# Editing a nanobody against a VapC family toxin

The target is a type II toxin-antitoxin system VapC family toxin from Thermoanaerobacterales.

Target sequence: MLYKNYLLDTTAIIEVLRGNKSIKKLIERWLDEGNNIYYSTLSVYEVYSGMREGEEKGVKAFFEGFSCYNLTPPIAEQAGKWTIYYRKKGITISGFDALIGATAYLNKCMLVTANVKLFPMLEETQIYKH

Starting nanobody, numbered sequentially along the chain: DVQLVESGGGLVQPGGSLRLSCAASGRISIFDLLGWFRQAPGKAREFVVAISRGGTTFDAVSLEGRFTISRDNAKNTVYLQINSLRPEDTAVYYCASIPSGLRNDDITASSVEYWGQGTLVTVSS

In silico complex, binder last:
């Protein structure tokens, strides 16, 4: 019937790459229900910059299996506005978290993350803690 | 559950080529590799090659590129092209579904989730 878009943040992707069965089953269930699964170009950078020797094939195989949302000027603009807004409140948001949050927000995705508190710009209904 | 059915085995001469097929039925995890192991007489099953749903290949280090895997996702089928066949390639070739790993050496017979029944390849001099 209605479907949802899920955006995997870097923590979710790393858990899949490490063989975590529960998140793999969760993603498969979402796909069985007709939902869409995405990742961000920002997570591509983070995963490749943190991978160990010999891991590139497994990383490549993962990203080939899903669709990517690219960083766009509107996403960067939204992330920048949130950075200023929260800084005035004494809250520092990392640039990557702001950009990933903006990717999820503007593409109407449920953000899948282990670190809900890093995304104060998103409503609780827009975040799935894994 | 998943069923894997191999075909294409047979008798070939050294230096020849052979193409094996494996038709998968049932639900294959999007995270699983499909691939091939082989078992020569008196030896343990050894990893040959595997391929992800997206086309990334994982090869056993010792095979010198003579084994080429491809995958047709629409038919849920993987193919193994074996070139420059040698007598030591004589084995039962098993199709396998393999939970994904990050490295080639993570792929062992103990990690296989589903096995096919095997197809015999005989290379006679």
């Amino acid at each position: 019937m209605l479907y949802k878009n899920y955006l995997l943040d870097t923590t979710a992707i790393i858990e899949v790459l490490r063989g975590n069965k529960s998140i793999k089953k969760l993603i498969e269930r979402w796909l069985d229900e007709g939902n869409n699964i995405y990742y961000s170009t920002l997570s591509v950078y983070e995963v490749y910059s943190g991978m160990r020797e010999g891991e590139e094939k497994g990383v490549k195989a993962f990203f080939e299996g899903f669709s990517c949302y690219n960083l766009t000027p509107p996403i960067a603009e939204q992330a920048g506005k949130w950075t200023i807004y929260y800084r005035k409140k004494g809250i520092t948001i990392s640039g990557f978290d702001a950009l990933i949050g903006a990717t999820a927000y503007l593409n109407k995705c449920m953000l899948v993350t282990a670190n809900v508190k890093l995304f104060p710009m998103l409503e609780e209904t827009q975040i799935y803690k894994h | 559950d998943v069923q894997l059915v191999e075909s294409g085995g047979g008798l070939v001469q050294p230096g020849g080529s052979l193409r094996l097929s494996c038709a998968a039925s049932g639900r294959i995890s999007i995270f699983d590799l499909l691939g091939w192991f082989r078992q020569a007489p008196g030896k343990a099953r050894e990893f040959v090659v595997a391929i992800s749903r997206g086309g990334t290949t994982f090869d056993a280090v010792s095979l010198e590129g003579r084994f080429t895997i491809s995958r047709d996702n629409a038919k849920n089928t993987v193919y193994l092209q074996i070139n420059s066949l040698r007598p030591e390639d004589t084995a039962v070739y098993y199709c396998a579904s393999i939970p994904s790993g990050l490295r080639n050496d993570d792929i062992t017979a103990s990690s296989v989730e589903y096995w096919g029944q095997g197809t015999l390849v005989t290379v006679s001099s």

All structures and binding outcomes here are computed predictions, and none has been tested by experiment.

## Mutant 1: Phe31→Val + Gly54→Ser

The short version for Phe31→Val + Gly54→Ser is that predicted binding is far worse. In the starting design, the first baseline, Phe31 of CDR1 nestles among the target's Val16, Lys24, Ile27, Glu28, Phe62 and Phe66, while Gly54 of CDR2 grazes target Glu64. The mutant cannot be placed reliably on the target. Valine may underfill the ring's pocket, and serine may disturb CDR2, but the two effects cannot be separated.

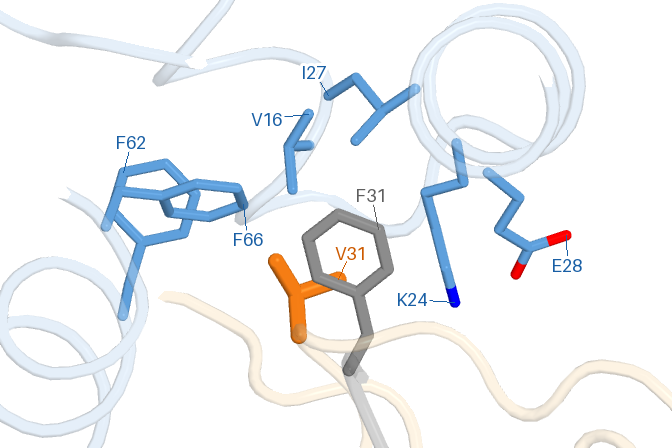
Phe31→Val, with the old side chain gray, the new one orange and target residues, including Val16, Phe62 and Phe66, blue. Throughout, dashed lines are the polar contacts of just the one model drawn; the description keeps to bonds found in a majority of the models.

## Mutant 2: Ile30→His

In the Ile30→His variant, predicted recognition of the target is poorer than in the baseline. Ile30 in CDR1 rests against target Glu28 and Phe66. Histidine keeps Phe66, reaches target Leu31 and Gly65, and hydrogen-bonds to the latter's backbone. In CDR3, however, Leu102 loses its packing and backbone hydrogen bond with target Gly58, a cost that may outweigh the local gains.

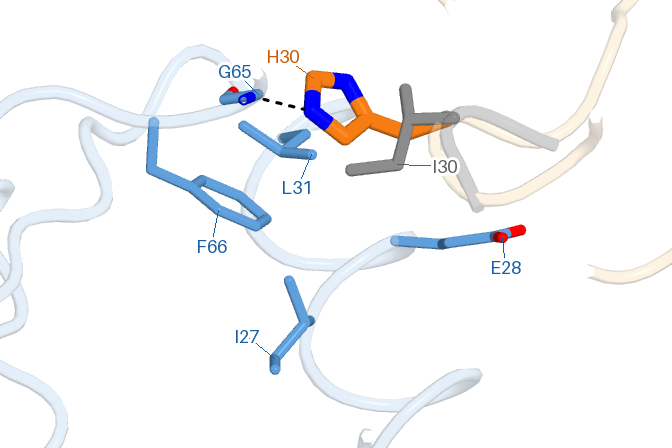
Ile30→His beside target Glu28, Leu31, Gly65 and Phe66.

## Mutant 3: Gly54→Asn

The Gly54→Asn variant is predicted to bind far less tightly than the baseline. The binder's Gly54 only brushes target Glu64, yet replacing it alone leaves no dependable model of the complex. CDR2 may need glycine's small size here, or the backbone angles that it adopts more easily than other residues.

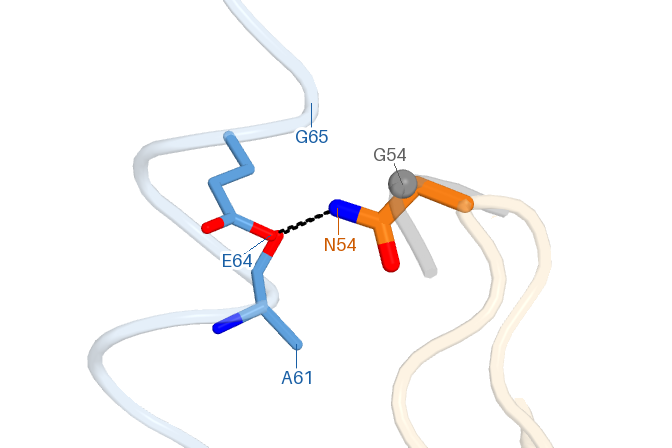
Gly54→Asn near target Ala61, Glu64 and Gly65.

## Mutant 4: Leu102→Tyr

Set against the baseline, Leu102→Tyr comes out better in the prediction. Leucine in CDR3 contacts target Leu17, Glu55 and Gly58, with a backbone-to-backbone hydrogen bond to Gly58. Tyrosine makes that bond with Leu17 instead and lies against target Leu17, Arg18, Glu55 and Val59. Its broad ring plausibly suits this mix of hydrophobic and long charged side chains. The binder's Asp105 also gains contact with target Gly54, although its Ser100 loses a hydrogen bond to target Lys24. This mutant becomes the baseline.

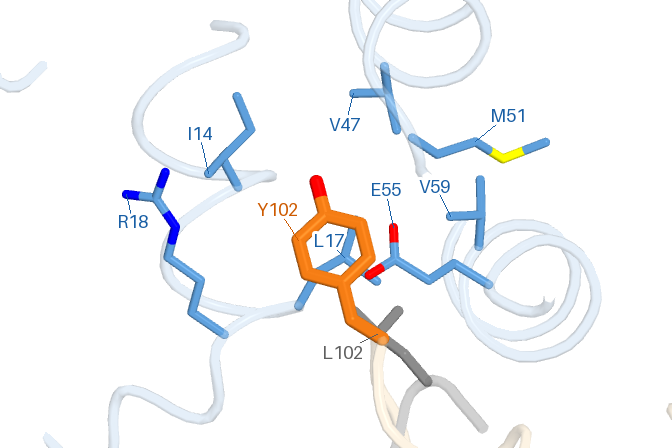
Leu102→Tyr among target Leu17, Arg18, Glu55 and Val59.

## Mutant 5: Gly54→Phe + Thr56→Ile

For Gly54→Phe + Thr56→Ile, the computed verdict is a large loss. In CDR2, Phe54 now packs against target Glu64 and Gly65, and Ile56 against target Lys60, Ala61 and Glu64. Isoleucine has no hydroxyl, however, and Thr56's hydrogen bond to Glu64 disappears. Added bulk on this partly charged surface apparently cannot make up for losing that bond, the glycine, or both.

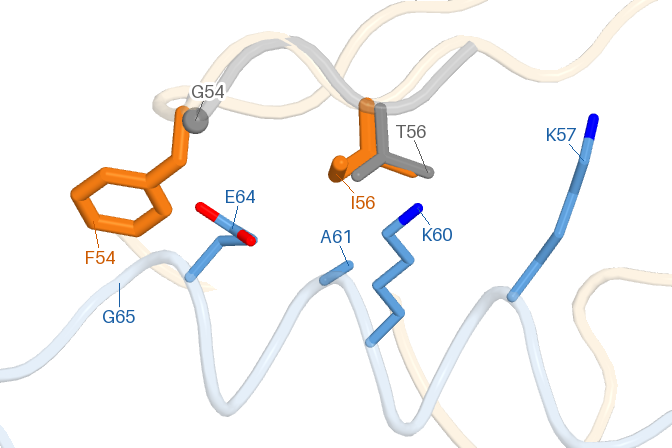
Gly54→Phe + Thr56→Ile with target Lys60, Ala61, Glu64 and Gly65.

## Mutant 6: Tyr102→Leu + Asp105→Thr

In short, Tyr102→Leu + Asp105→Thr is expected to bind worse than the baseline. Leucine gives up tyrosine's contacts with target Arg18 and Val59 and the backbone bond to target Leu17. Thr105 lets go of target Gly54, which the binder's Arg103 now touches. Mutant 4 suggests that losing tyrosine explains at least part of the decline.

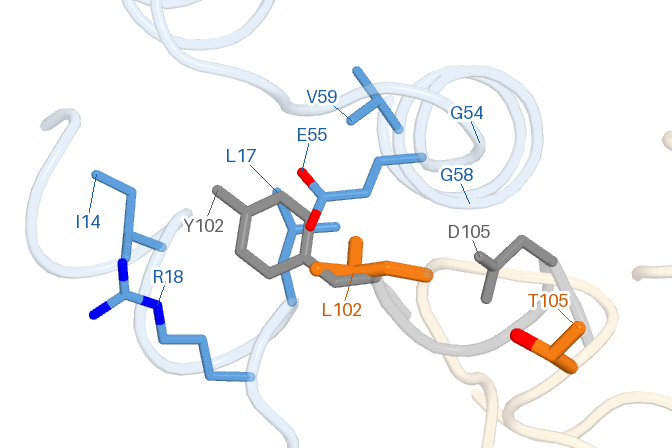
Tyr102→Leu + Asp105→Thr with target Leu17, Arg18, Gly54, Glu55 and Val59.

## Mutant 7: Ser29→Lys + Gly55→Phe

With Ser29→Lys + Gly55→Phe, modelled recognition is far poorer than in the baseline. Ser29 in CDR1 hydrogen-bonds to target Glu28, whereas lysine hardly meets it despite the complementary charge. In CDR2, Gly55 skims target Glu64, and phenylalanine only skims target Asn36 and Gly65. The nanobody also sits differently, perhaps because one or both larger side chains do not fit the original arrangement.

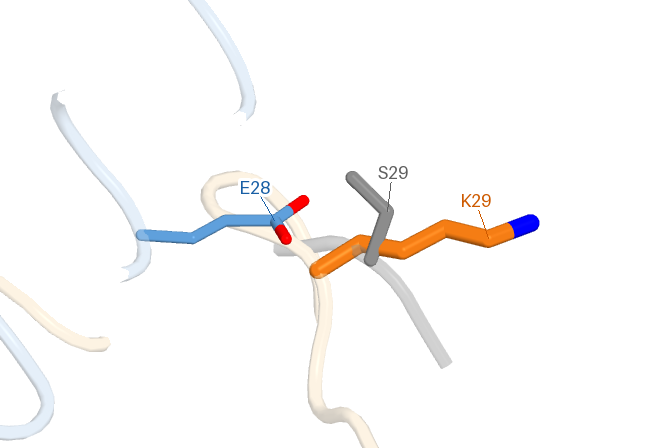
Ser29→Lys beside target Glu28.

## Mutant 8: Thr56→Lys

The complex with the Thr56→Lys variant is predicted to be less tight than with the baseline. Threonine touches target Ala61 and hydrogen-bonds to target Glu64. Lysine lies along target Glu64, Gly65 and Phe66 without forming a salt bridge, and the nanobody shifts position. A short hydroxyl side chain seems to serve better here than a long positive one.

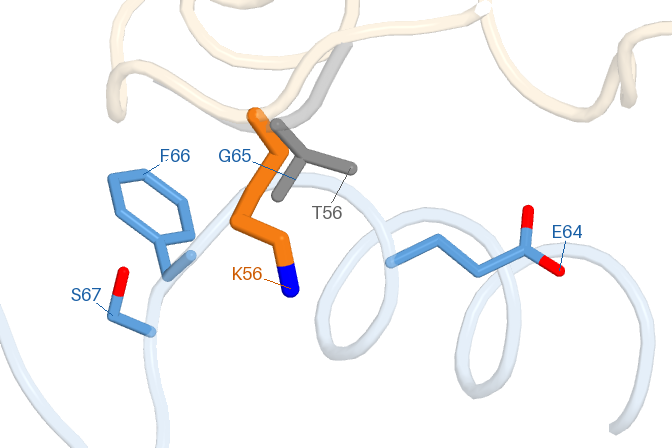
Thr56→Lys near target Glu64, Gly65 and Phe66, with the old binder superimposed on the new pose.

## Mutant 9: Ser52→Asn

Compared with the baseline, Ser52→Asn is computed to be far worse. Ser52 in CDR2 makes only glancing contact with target Ala61 and Glu64, but with asparagine no credible binding arrangement emerges. There may be too little room for the larger amide.

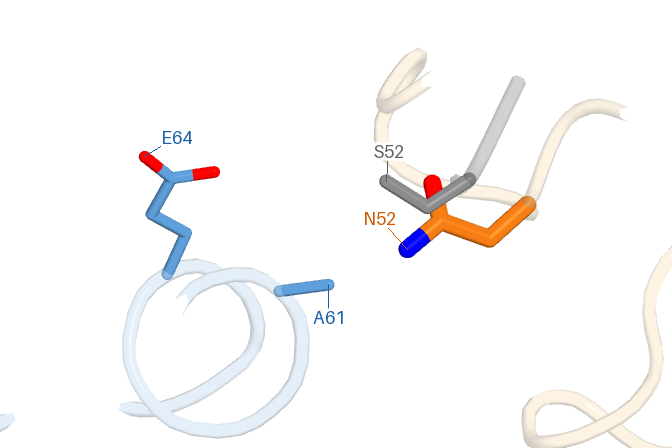
Ser52→Asn near target Ala61 and Glu64.

## Mutant 10: Tyr102→Leu + Asp105→Glu

The predicted verdict on Tyr102→Leu + Asp105→Glu is a large loss. Neither new residue holds a steady contact, so the tyrosine's interactions around target Leu17 vanish. The binder's Ser100 regains its bond to target Lys24 and its Arg103 meets target Gly54, evidently without compensating. This mutant differs from mutant 6 only at position 105, suggesting that glutamate is less suitable than threonine there, at least alongside Leu102.

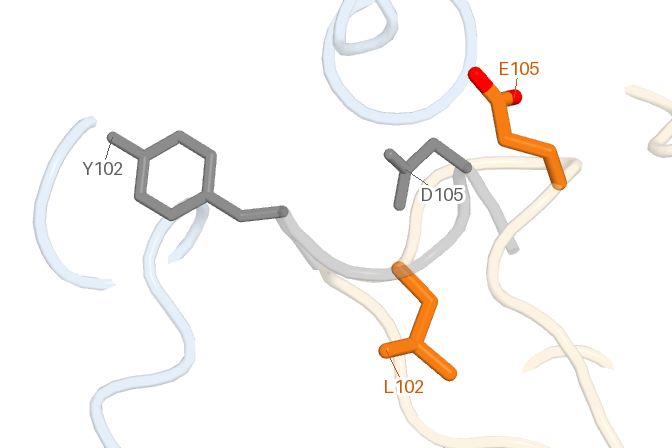
Tyr102→Leu + Asp105→Glu, with the old binder superimposed on the new pose and no target residue near enough to draw.

## Mutant 11: Ser52→Ala + Asp106→His

The short version for Ser52→Ala + Asp106→His is better predicted binding. Alanine grazes target Ala61 and Glu64 as serine does, and position 106 in CDR3 has no lasting target contact before or after. The contacts do not explain the gain, and neither edit can be credited alone. Both enter the baseline.

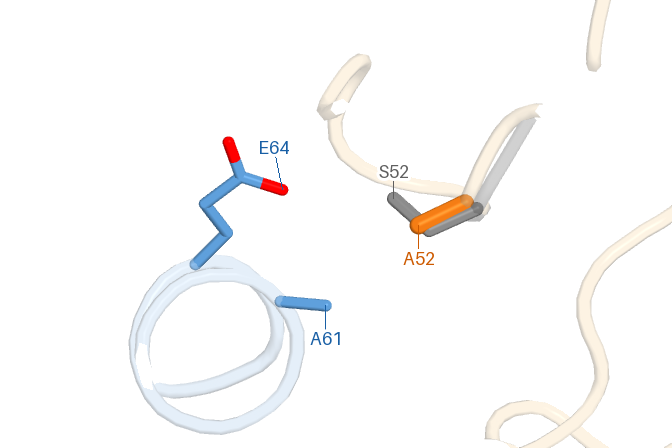
Ser52→Ala near target Ala61 and Glu64.

## Mutant 12: Ser29→Gly + Thr57→Ile

In the Ser29→Gly + Thr57→Ile variant, predicted recognition falls far below the baseline. Glycine loses the hydrogen bond to target Glu28 and may loosen CDR1. Ile57 in CDR2 keeps the backbone hydrogen bond to target Lys57, and the binder's Ser100 gains one to target Lys24. The visible loss is at position 29, though isoleucine may also contribute.

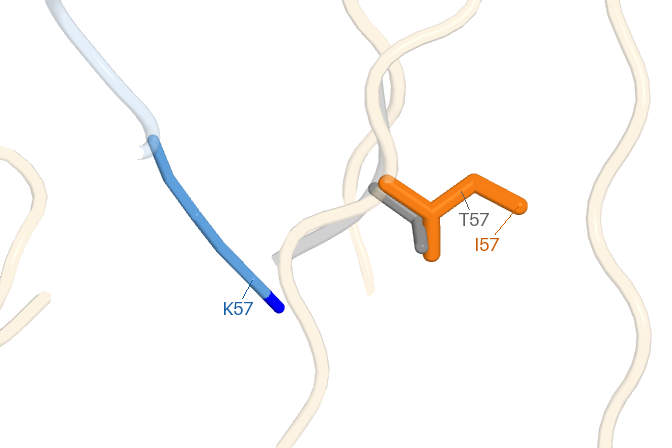
Thr57→Ile beside target Lys57.

## Mutant 13: Ser100→Tyr + Asn104→Ser

The Ser100→Tyr + Asn104→Ser variant is predicted to bind more tightly than the baseline. Ser100 in CDR3 only just reaches target Val16, Lys24, Gly58 and Ala61, whereas tyrosine settles onto target Gly58, Ala61 and Phe62. Small helix residues such as glycine and alanine can leave room for a ring to lie close. Position 104 loses its faint contact with Gly58. Tyrosine is the likelier contributor, but it is not tested alone, and both edits are carried forward.

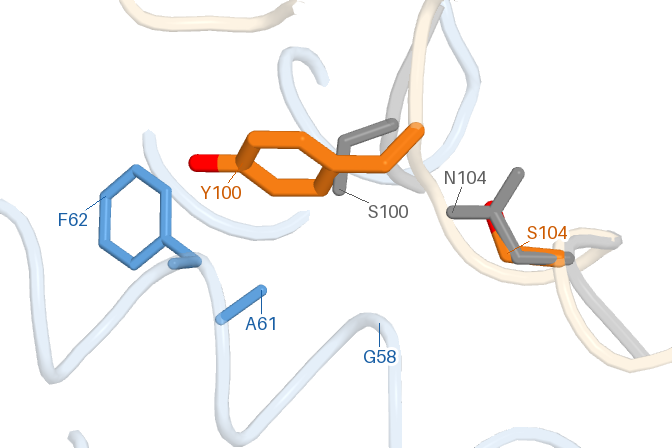
Ser100→Tyr + Asn104→Ser with target Gly58, Ala61 and Phe62.

## Mutant 14: Ser29→Tyr

Against the baseline, Ser29→Tyr comes out far worse in the prediction. The ring leans on target Glu28 without reproducing serine's hydrogen bond, and a new contact between the binder's Ile30 and target Gly65 does not offset this. Lysine and glycine also lose that bond, and this single edit supports the inference that a closely placed hydroxyl matters.

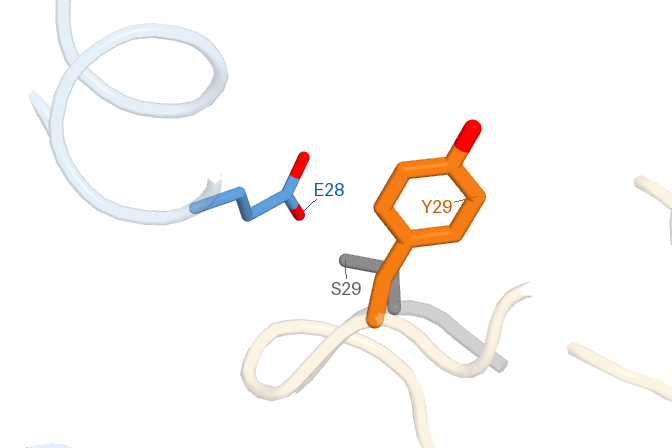
Ser29→Tyr beside target Glu28.

## Mutant 15: Gly101→Gln + Tyr102→Leu

For Gly101→Gln + Tyr102→Leu, the modelled verdict is a large loss. Gly101 in CDR3 brushes target Leu17 and Gly58, and glutamine brushes only Gly58. Leu102 returns to its starting contacts, and the binder's Arg103 again bonds to the backbone of target Glu53. The binder's Tyr100 trades target Ala61 and Phe62 for Leu17 and a hydrogen bond to the Gly58 backbone, while its Asp105 leaves target Gly54. Together the edits appear to seat the whole loop less favorably.

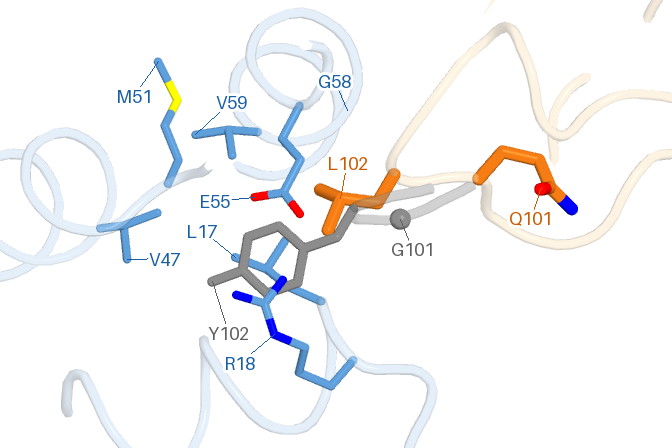
Gly101→Gln + Tyr102→Leu among target Leu17, Arg18, Glu55, Gly58 and Val59.

## Mutant 16: Ile30→Val

In short, Ile30→Val leaves expected binding about unchanged. Valine preserves the packing against target Leu31 and Phe66, although the baseline's backbone hydrogen bond to target Glu28 is lost. A smaller branched hydrophobic residue seems sufficient, but with no gain, Ile30 stays.

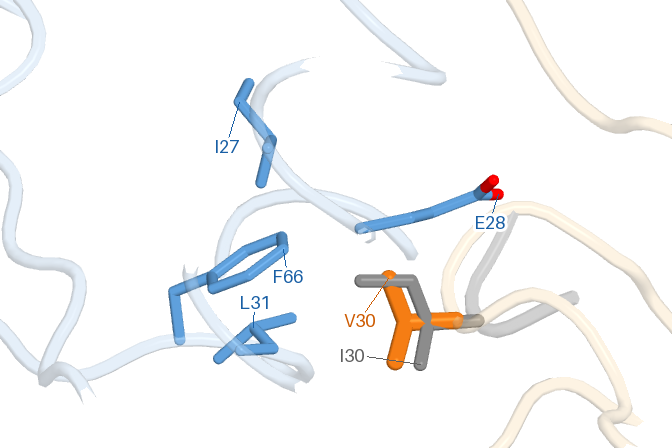
Ile30→Val beside target Ile27, Glu28, Leu31 and Phe66.

## What the target wants from a binder

The best design is mutant 13, which carries Ser52→Ala + Ser100→Tyr + Leu102→Tyr + Asn104→Ser + Asp106→His and is predicted to bind far better than the start.

Final sequence: DVQLVESGGGLVQPGGSLRLSCAASGRISIFDLLGWFRQAPGKAREFVVAIARGGTTFDAVSLEGRFTISRDNAKNTVYLQINSLRPEDTAVYYCASIPYGYRSDHITASSVEYWGQGTLVTVSS

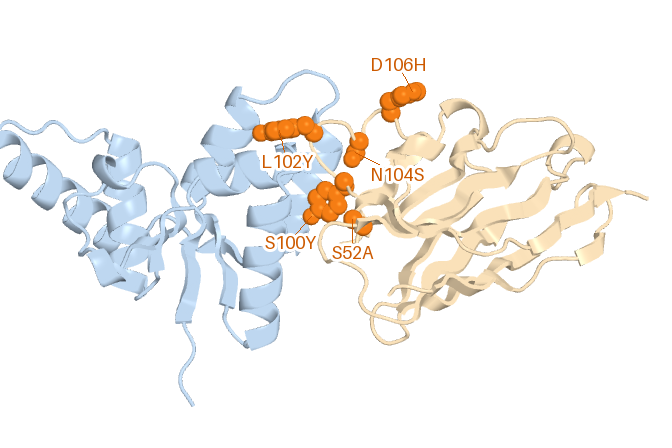
The final complex, with the target pale blue, the binder pale orange and side chains that differ from the start as orange spheres.

The predictions favor aromatic side chains on the target's helices. The binder's Phe31 sits among target Val16, Ile27, Phe62 and Phe66, its Tyr100 covers Gly58, Ala61 and Phe62, and its Tyr102 spans Leu17, Arg18, Glu55 and Val59. Of these, only Tyr102 is supported by a single edit. At binder position 30, isoleucine or valine is preferred to histidine.

They also favor short hydroxyl side chains facing the target's glutamates, with Ser29 bonding to Glu28 and Thr56 to Glu64. Completing the interface, the binder's Arg27 forms a salt bridge with target Asp32, its Thr57 backbone and Phe58 ring meet target Lys57, and its Asp105 touches target Gly54.

In CDR2, the predictions favor staying small, with alanine or serine at 52 and glycine at 54. They argue against adding bulk there, returning to leucine at 102, or trading the hydrogen bonds at 29 and 56 for extra packing or a merely complementary charge.